Designing a nanobody against ribosomal protein bL17

The target is large ribosomal subunit protein bL17 from the PVC group: MRHKRIAKKFGRSTSHRKALMSSLVTNLIINSSIKTTLPKAKQARRDAEKMVTLARKGTLAARRLAASRLQSPAAVRILFDSVVPAMEGRPGGYTRIYKLGHRTGDGAEMCLLQWVVTPKKPEASAEKAAPEAESEKKA

The starting binder is a nanobody: QVQLVESGGGLVQAGDSLRLSCAASGRTDSIDTMGWFRQAPGKERERVASISLADGSPDYADSVKGRFTISRDNAKRTLYLQMNTLKPEDTAVYYCAALAGYFGAYWGQGTQVTVSS

Folding the sequences together gives this model.
Amino acid sequence: MRHKRIAKKFGRSTSHRKALMSSLVTNLIINSSIKTTLPKAKQARRDAEKMVTLARKGTLAARRLAASRLQSPAAVRILFDSVVPAMEGRPGGYTRIYKLGHRTGDGAEMCLLQWVVTPKKPEASAEKAAPEAESEKKA
Amino acid sequence: QVQLVESGGGLVQAGDSLRLSCAASGRTDSIDTMGWFRQAPGKERERVASISLADGSPDYADSVKGRFTISRDNAKRTLYLQMNTLKPEDTAVYYCAALAGYFGAYWGQGTQVTVSS
Repeated sequence: MRHKRIAKKFGRSTSHRKALMSSLVTNLIINSSIKTTLPKAKQARRDAEKMVTLARKGTLAARRLAASRLQSPAAVRILFDSVVPAMEGRPGGYTRIYKLGHRTGDGAEMCLLQWVVTPKKPEASAEKAAPEAESEKKA
Repeated sequence: QVQLVESGGGLVQAGDSLRLSCAASGRTDSIDTMGWFRQAPGKERERVASISLADGSPDYADSVKGRFTISRDNAKRTLYLQMNTLKPEDTAVYYCAALAGYFGAYWGQGTQVTVSS
């Protein structure tokens, strides 16, 4: 059942939604896919695609901003070093939603949110990188 | 890590049957759901059928109910899709998928099914 907010302060609800969306986007970046409900997937799609657009700038300022919005340093690295290169040549539309049907029990419409092109997964040794650009691309 | 290999696709006539197979290998213990998806030219990939590995219950897209049957041979780690009464609109690349929890999603390379009228 979707929780409806009634008579609550906007600030508290907004912070909770931002934290939830940040978590979903962080996990999408780290795992390349997430299974969630359709409404959550649609919002996470918007936020994830904004993150890709930000990261395509390739600047230190963009990396710093991405780091402030994502919950994991590994996600920032994966975003810039794996996800962005996989999206080369695309003007937009970086994600896809695959409907999975309704979950038993509550009947929520479940779906899979994924990148349209599967990024290369970083190798285990990539977490320590000397020259950032070159070491990160090994992943 | 899970590897999925589809087989059994081909060219058939409307009304024919085909049986697709998907062999799963690697770390299959965490898989909780398997399914078949398809993608026709110019269309988005859509779910055809899925099966829960917890209780074996299947779920079908409305467009294939009564014609397709999903099943699994746990001993062989193989997922099947029996497709009966095939129609030209069933023409697509068919993909096997395995889902593990909230974050694991594995796809096969796909097998082409073409149904001519």

The site centres on target strand residues Ser33 to Lys35, Arg96, Tyr98 to Arg103, Met110, Leu112 and Gln114, with helical Asn27 and Asn31 and loop residue Thr104. Numbering runs sequentially along each chain, without an antibody scheme. Every structure and binding verdict here is a prediction from a modelled interface, not a measurement.

Q: Could aspartate in place of Thr33 (CDR1), with aspartate for Gly101 and histidine for Ala105 (CDR3), tighten the binder's hold?

A: No, a looser hold is predicted. Neither this design nor the start docks reliably, so contacts cannot explain it. The start remains the current lead.

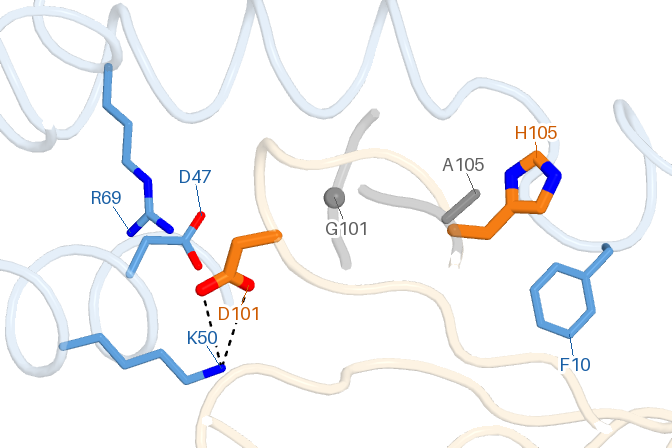
Aspartate for binder Gly101 and histidine for Ala105, old side chains gray and new orange, with target Phe10, Asp47, Lys50 and Arg69 in blue. Each close-up shows one of several predicted models, with close polar atoms joined by dashes; the discussion ignores those that don't recur across predictions.

Q: Is the binder worse with glycine in place of Asp59 (CDR2) and phenylalanine in place of Tyr102 (CDR3)?

A: Yes, it is predicted to bind worse. A charge and a hydroxyl go, but there is no dependable interface to interpret.

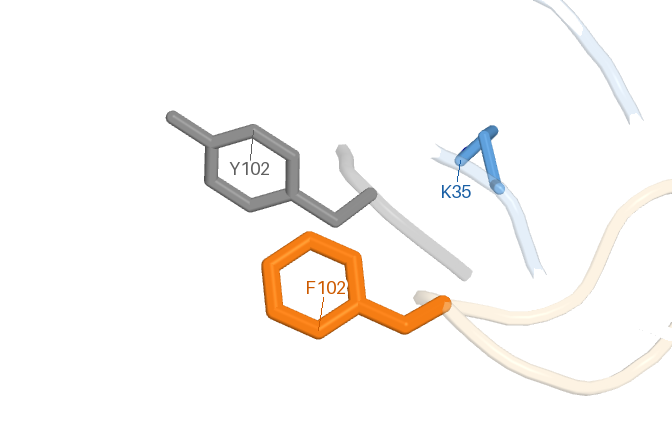
Phenylalanine for binder Tyr102, with target Lys35.

Q: Predict how methionine in place of Phe103 and arginine in place of Ala105, both in CDR3, affect engagement.

A: Weaker engagement is expected. The binder's placement remains uncertain, and so does the cause.

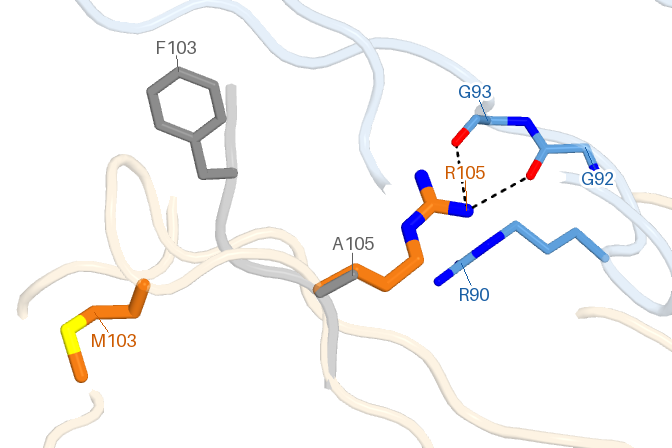
Methionine for binder Phe103 and arginine for Ala105, with target Arg90, Gly92 and Gly93.

Q: Say whether serine, aspartate and tyrosine in place of binder Gly101, Tyr102 and Phe103, respectively, hurt or help.

A: They hurt predicted binding. This more polar CDR3 still gives no trustworthy contacts, and the start stays ahead.

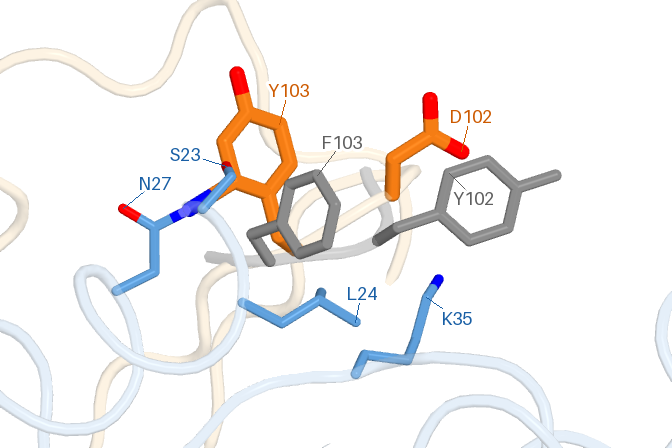
Aspartate for binder Tyr102 and tyrosine for Phe103, with target Ser23, Leu24, Asn27 and Lys35.

Q: Tell me whether isoleucine in place of Thr33 and tyrosine in place of Ser52 (CDR2) leave the binder better or worse.

A: Far better, by prediction. A credible complex emerges, with Ile33 against target Leu100. Tyr52 hydrogen-bonds to the backbone of target Gly101 and Arg103 and lies against both, plus His102 and Met110. The added nonpolar surface plausibly anchors the binder, though neither mutation is tested alone. This becomes the current lead.

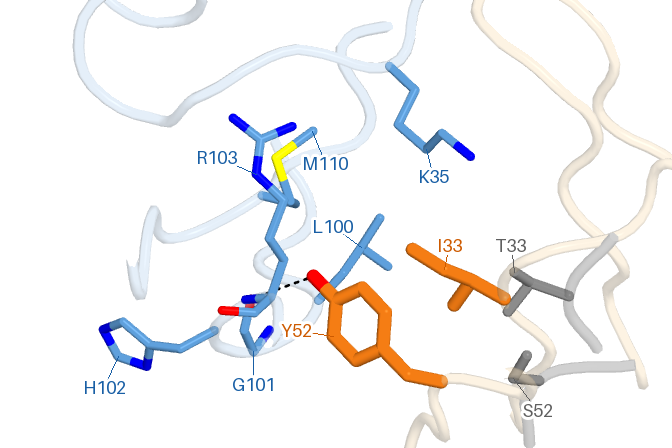
Isoleucine for binder Thr33 and tyrosine for Ser52, with target Leu100 to Arg103 and Met110.

Q: Could glutamate in place of Asp55 (CDR2) and isoleucine in place of Leu99 (CDR3) tighten the hold?

A: Yes, the predicted hold is far tighter. Position 55 trades a hydrogen bond with target Thr104 for packing, while Ile99 keeps leucine's target partners, Lys35, Leu100 and Leu112. Binder Asp59 gains hydrogen bonds to target His102, and binder Tyr102 now rests on Lys35, suggesting better overall seating. Both mutations carry forward.

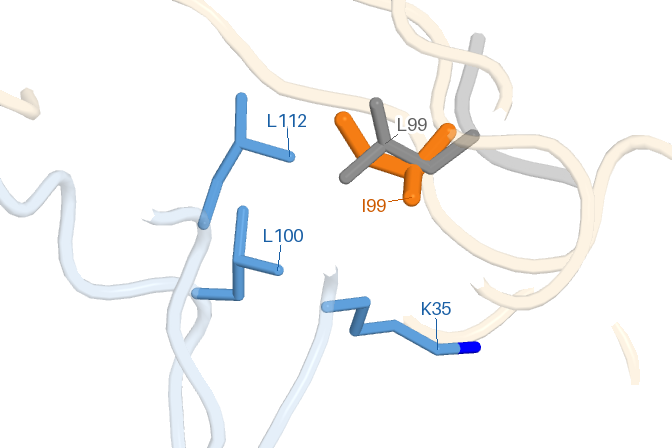
Isoleucine for binder Leu99, with target Lys35, Leu100 and Leu112.

Q: Is the binder worse than the current lead with valine in place of Ile33 and serine in place of Tyr52?

A: Yes, modelled binding is worse. Valine loses isoleucine's contact with target Leu100, and serine loses tyrosine's with target Gly101 to Arg103. The smaller side chains probably cannot reach.

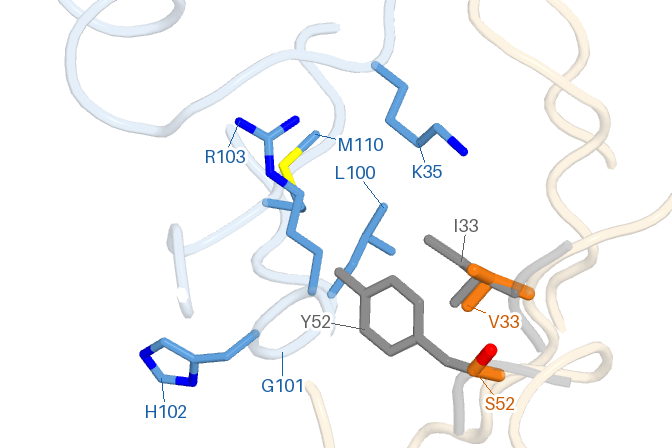
Valine for binder Ile33 and serine for Tyr52, with target Leu100 to Arg103.

Q: Predict the consequence of glycine in place of binder Asp59 and serine in place of Tyr102.

A: Engagement is computed to weaken. Glycine gives up packing against target Gly101 and hydrogen bonds to His102. Ser102 keeps the backbone bond to target Lys35 but lacks the ring's packing. Binder Glu44 also loses its salt bridge to target Arg96.

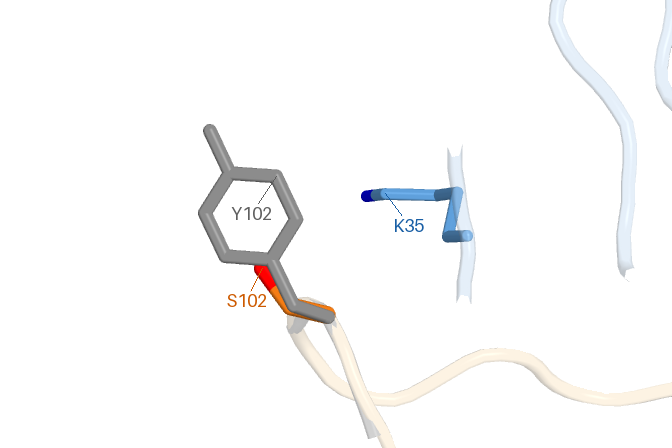
Serine for binder Tyr102, with target Lys35.

Q: Do leucine in place of binder Glu55 and alanine in place of binder Gly101 hurt or help?

A: They hurt predicted binding greatly. Leu55 still meets target Thr104, but Ala101 only grazes target Lys35, and the backbone bonds from binder positions 101 and 102 to that lysine vanish. So do Tyr52's hydrogen bond and Glu44's salt bridge. CDR3 may need glycine's flexibility, though leucine could share the blame.

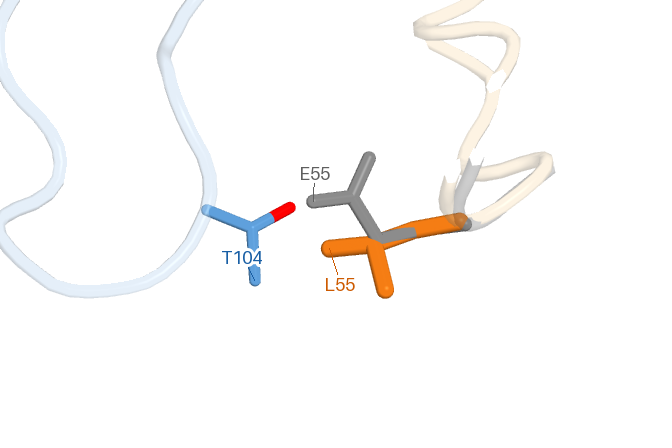
Leucine for binder Glu55, with target Thr104.

Q: Is the binder better or worse with leucine in place of Ile33, glutamate for Ser50 (CDR2) and tyrosine for Phe103?

A: Far worse in prediction, with no reliable docking left. In the current lead, Ile33 touches target Leu100 and Ser50 bonds to its backbone. Phe103 nestles against target Asn27, Asn31 and Ile34, its backbone bonding to Ser33. These spots may resist extra bulk or polarity, but the causes cannot be separated.

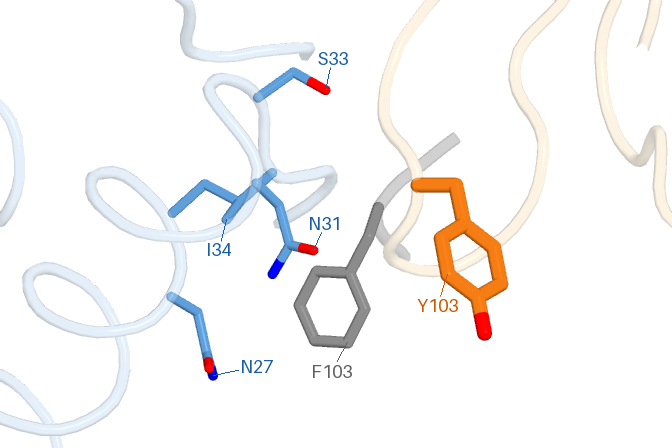
Tyrosine for binder Phe103, with target Asn27, Asn31, Ser33 and Ile34.

Q: Could asparagine in place of Asp59, glutamate for Tyr102 and lysine for Gly104 (CDR3) tighten the binder's hold?

A: Yes, a tighter hold is predicted. Asn59 keeps the packing with target Gly101 and the bond to His102's backbone, losing the one to its side chain. Glu102 retains only the backbone bond to target Lys35. Lys104 brushes target Ser33, where glycine has no lasting contact, and binder Arg47 leaves target Leu100. These contacts do not explain the gain. All three mutations join the current lead.

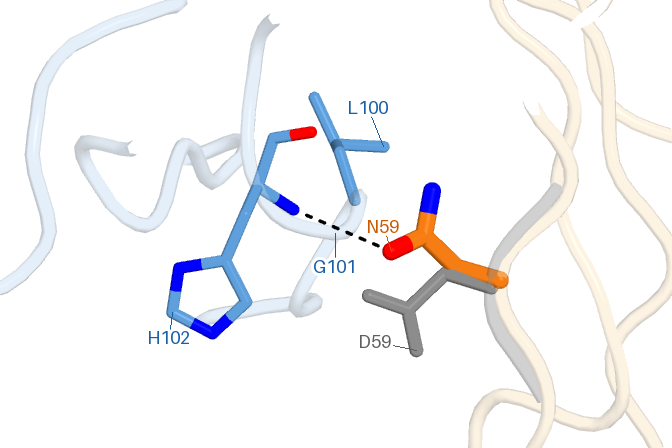
Asparagine for binder Asp59, with target Leu100, Gly101 and His102.

Q: Is the binder worse with tyrosine in place of Asp32 (CDR1) and tryptophan in place of Phe103?

A: Yes, predicted binding is far worse, and its placement becomes uncertain. Tyrosine cannot reproduce Asp32's salt bridge to target Lys35, and tryptophan may be too large beside target Asn27, Asn31 and Ile34. Either could be responsible.

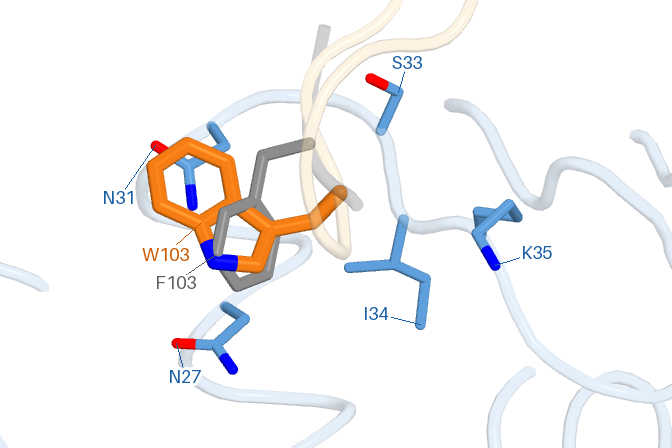
Tryptophan for binder Phe103, with target Asn27, Asn31 and Ser33 to Lys35.

Q: Predict the effect of alanine in place of binder Tyr52 and methionine in place of Asn59.

A: Much weaker engagement is expected. Alanine abandons tyrosine's contacts with target Gly101 to Arg103. Met59 touches target Gly101 and His102 but lacks asparagine's hydrogen bond. Nonpolar contact there apparently cannot make up these losses.

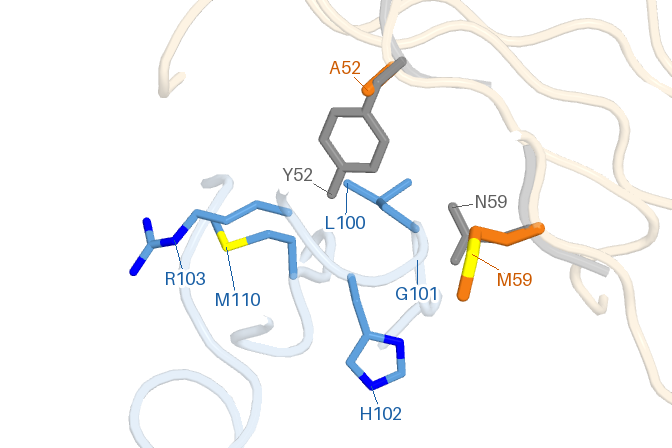
Alanine for binder Tyr52 and methionine for Asn59, with target Leu100 to Arg103 and Met110.

Q: Say whether glutamine in place of Ile33, histidine for Tyr52 and tryptophan for Glu102 hurt or help the binder.

A: They hurt modelled binding. Gln33 only skims target Leu100, His52 and Asn59 disengage, and binder Phe37 leaves target Tyr98. Trp102 keeps the backbone bond and adds packing with target Lys35, Met110 and Glu136, while binder Arg47 regains Leu100. The losses seem to outweigh these gains.

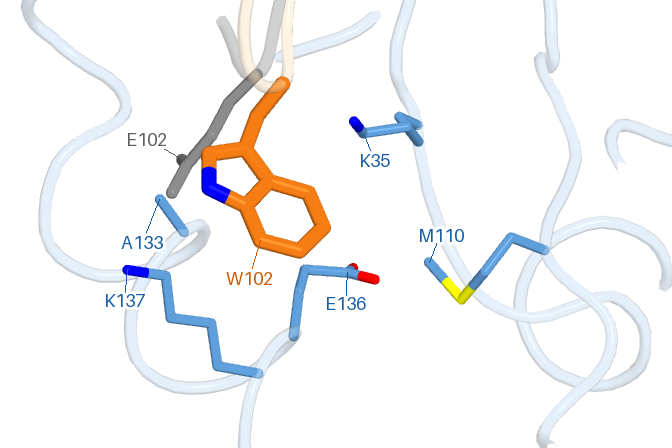
Tryptophan for binder Glu102, with target Lys35, Met110 and Glu136.

Q: Tell me whether phenylalanine in place of Ser50, alanine for Tyr52 and tryptophan for Glu102 leave the binder better or worse.

A: Far worse, as computed. Phe50 swaps a hydrogen bond to target Leu100's backbone for packing, and Trp102 merely keeps the backbone bond to target Lys35. The binder shifts, and positions 52 and 59 lose their contacts, again suggesting that CDR2's polar grip matters.

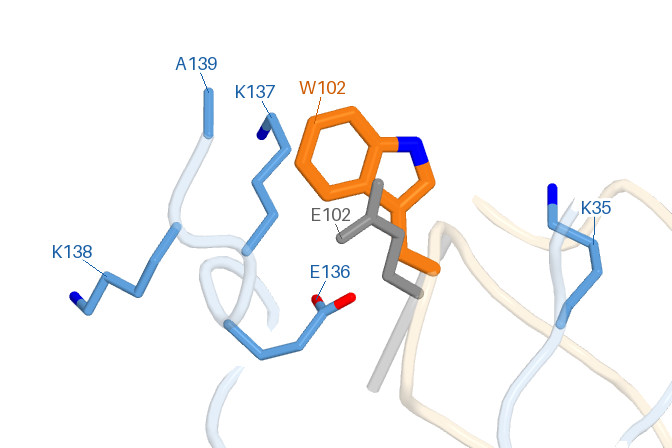
Tryptophan for binder Glu102, with target Lys35 and Glu136 to Ala139.

The best design, predicted to bind far better than the start, carries Ile33, Tyr52, Glu55, Asn59, Ile99, Glu102 and Lys104: QVQLVESGGGLVQAGDSLRLSCAASGRTDSIDIMGWFRQAPGKERERVASIYLAEGSPNYADSVKGRFTISRDNAKRTLYLQMNTLKPEDTAVYYCAAIAGEFKAYWGQGTQVTVSS

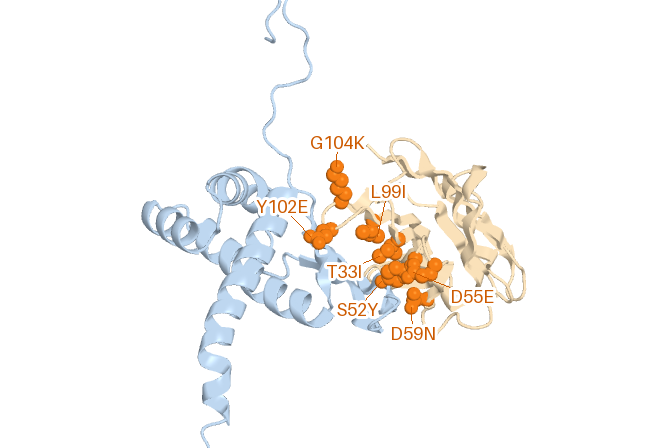
The final complex, target pale blue and binder pale orange, with side chains changed from the start as orange spheres.

The predictions favor a binder that hydrogen-bonds to the target backbone from Leu100 to His102, through small Ser50, aromatic Tyr52 and polar Asn59, while branched, nonpolar Ile33 and Ile99 cover target Leu100. Target Lys35 is held by acidic Asp32 and the backbone of binder Gly101 and Glu102, with no ring required at 102. Binder Phe103 fits beside target Asn27, Asn31 and Ile34. The unmutated framework takes part too: Phe37, Arg45 and Trp107 meet target Tyr98, and Glu44 pairs with target Arg96.

Because mutations always come in groups, the cautions are inferences. The predictions favor keeping Ile33 and Tyr52, and avoiding bulk at binder positions 50 and 101, larger rings at 103, loss of the charge at 32, and side chains that cannot hydrogen-bond to the target at 59.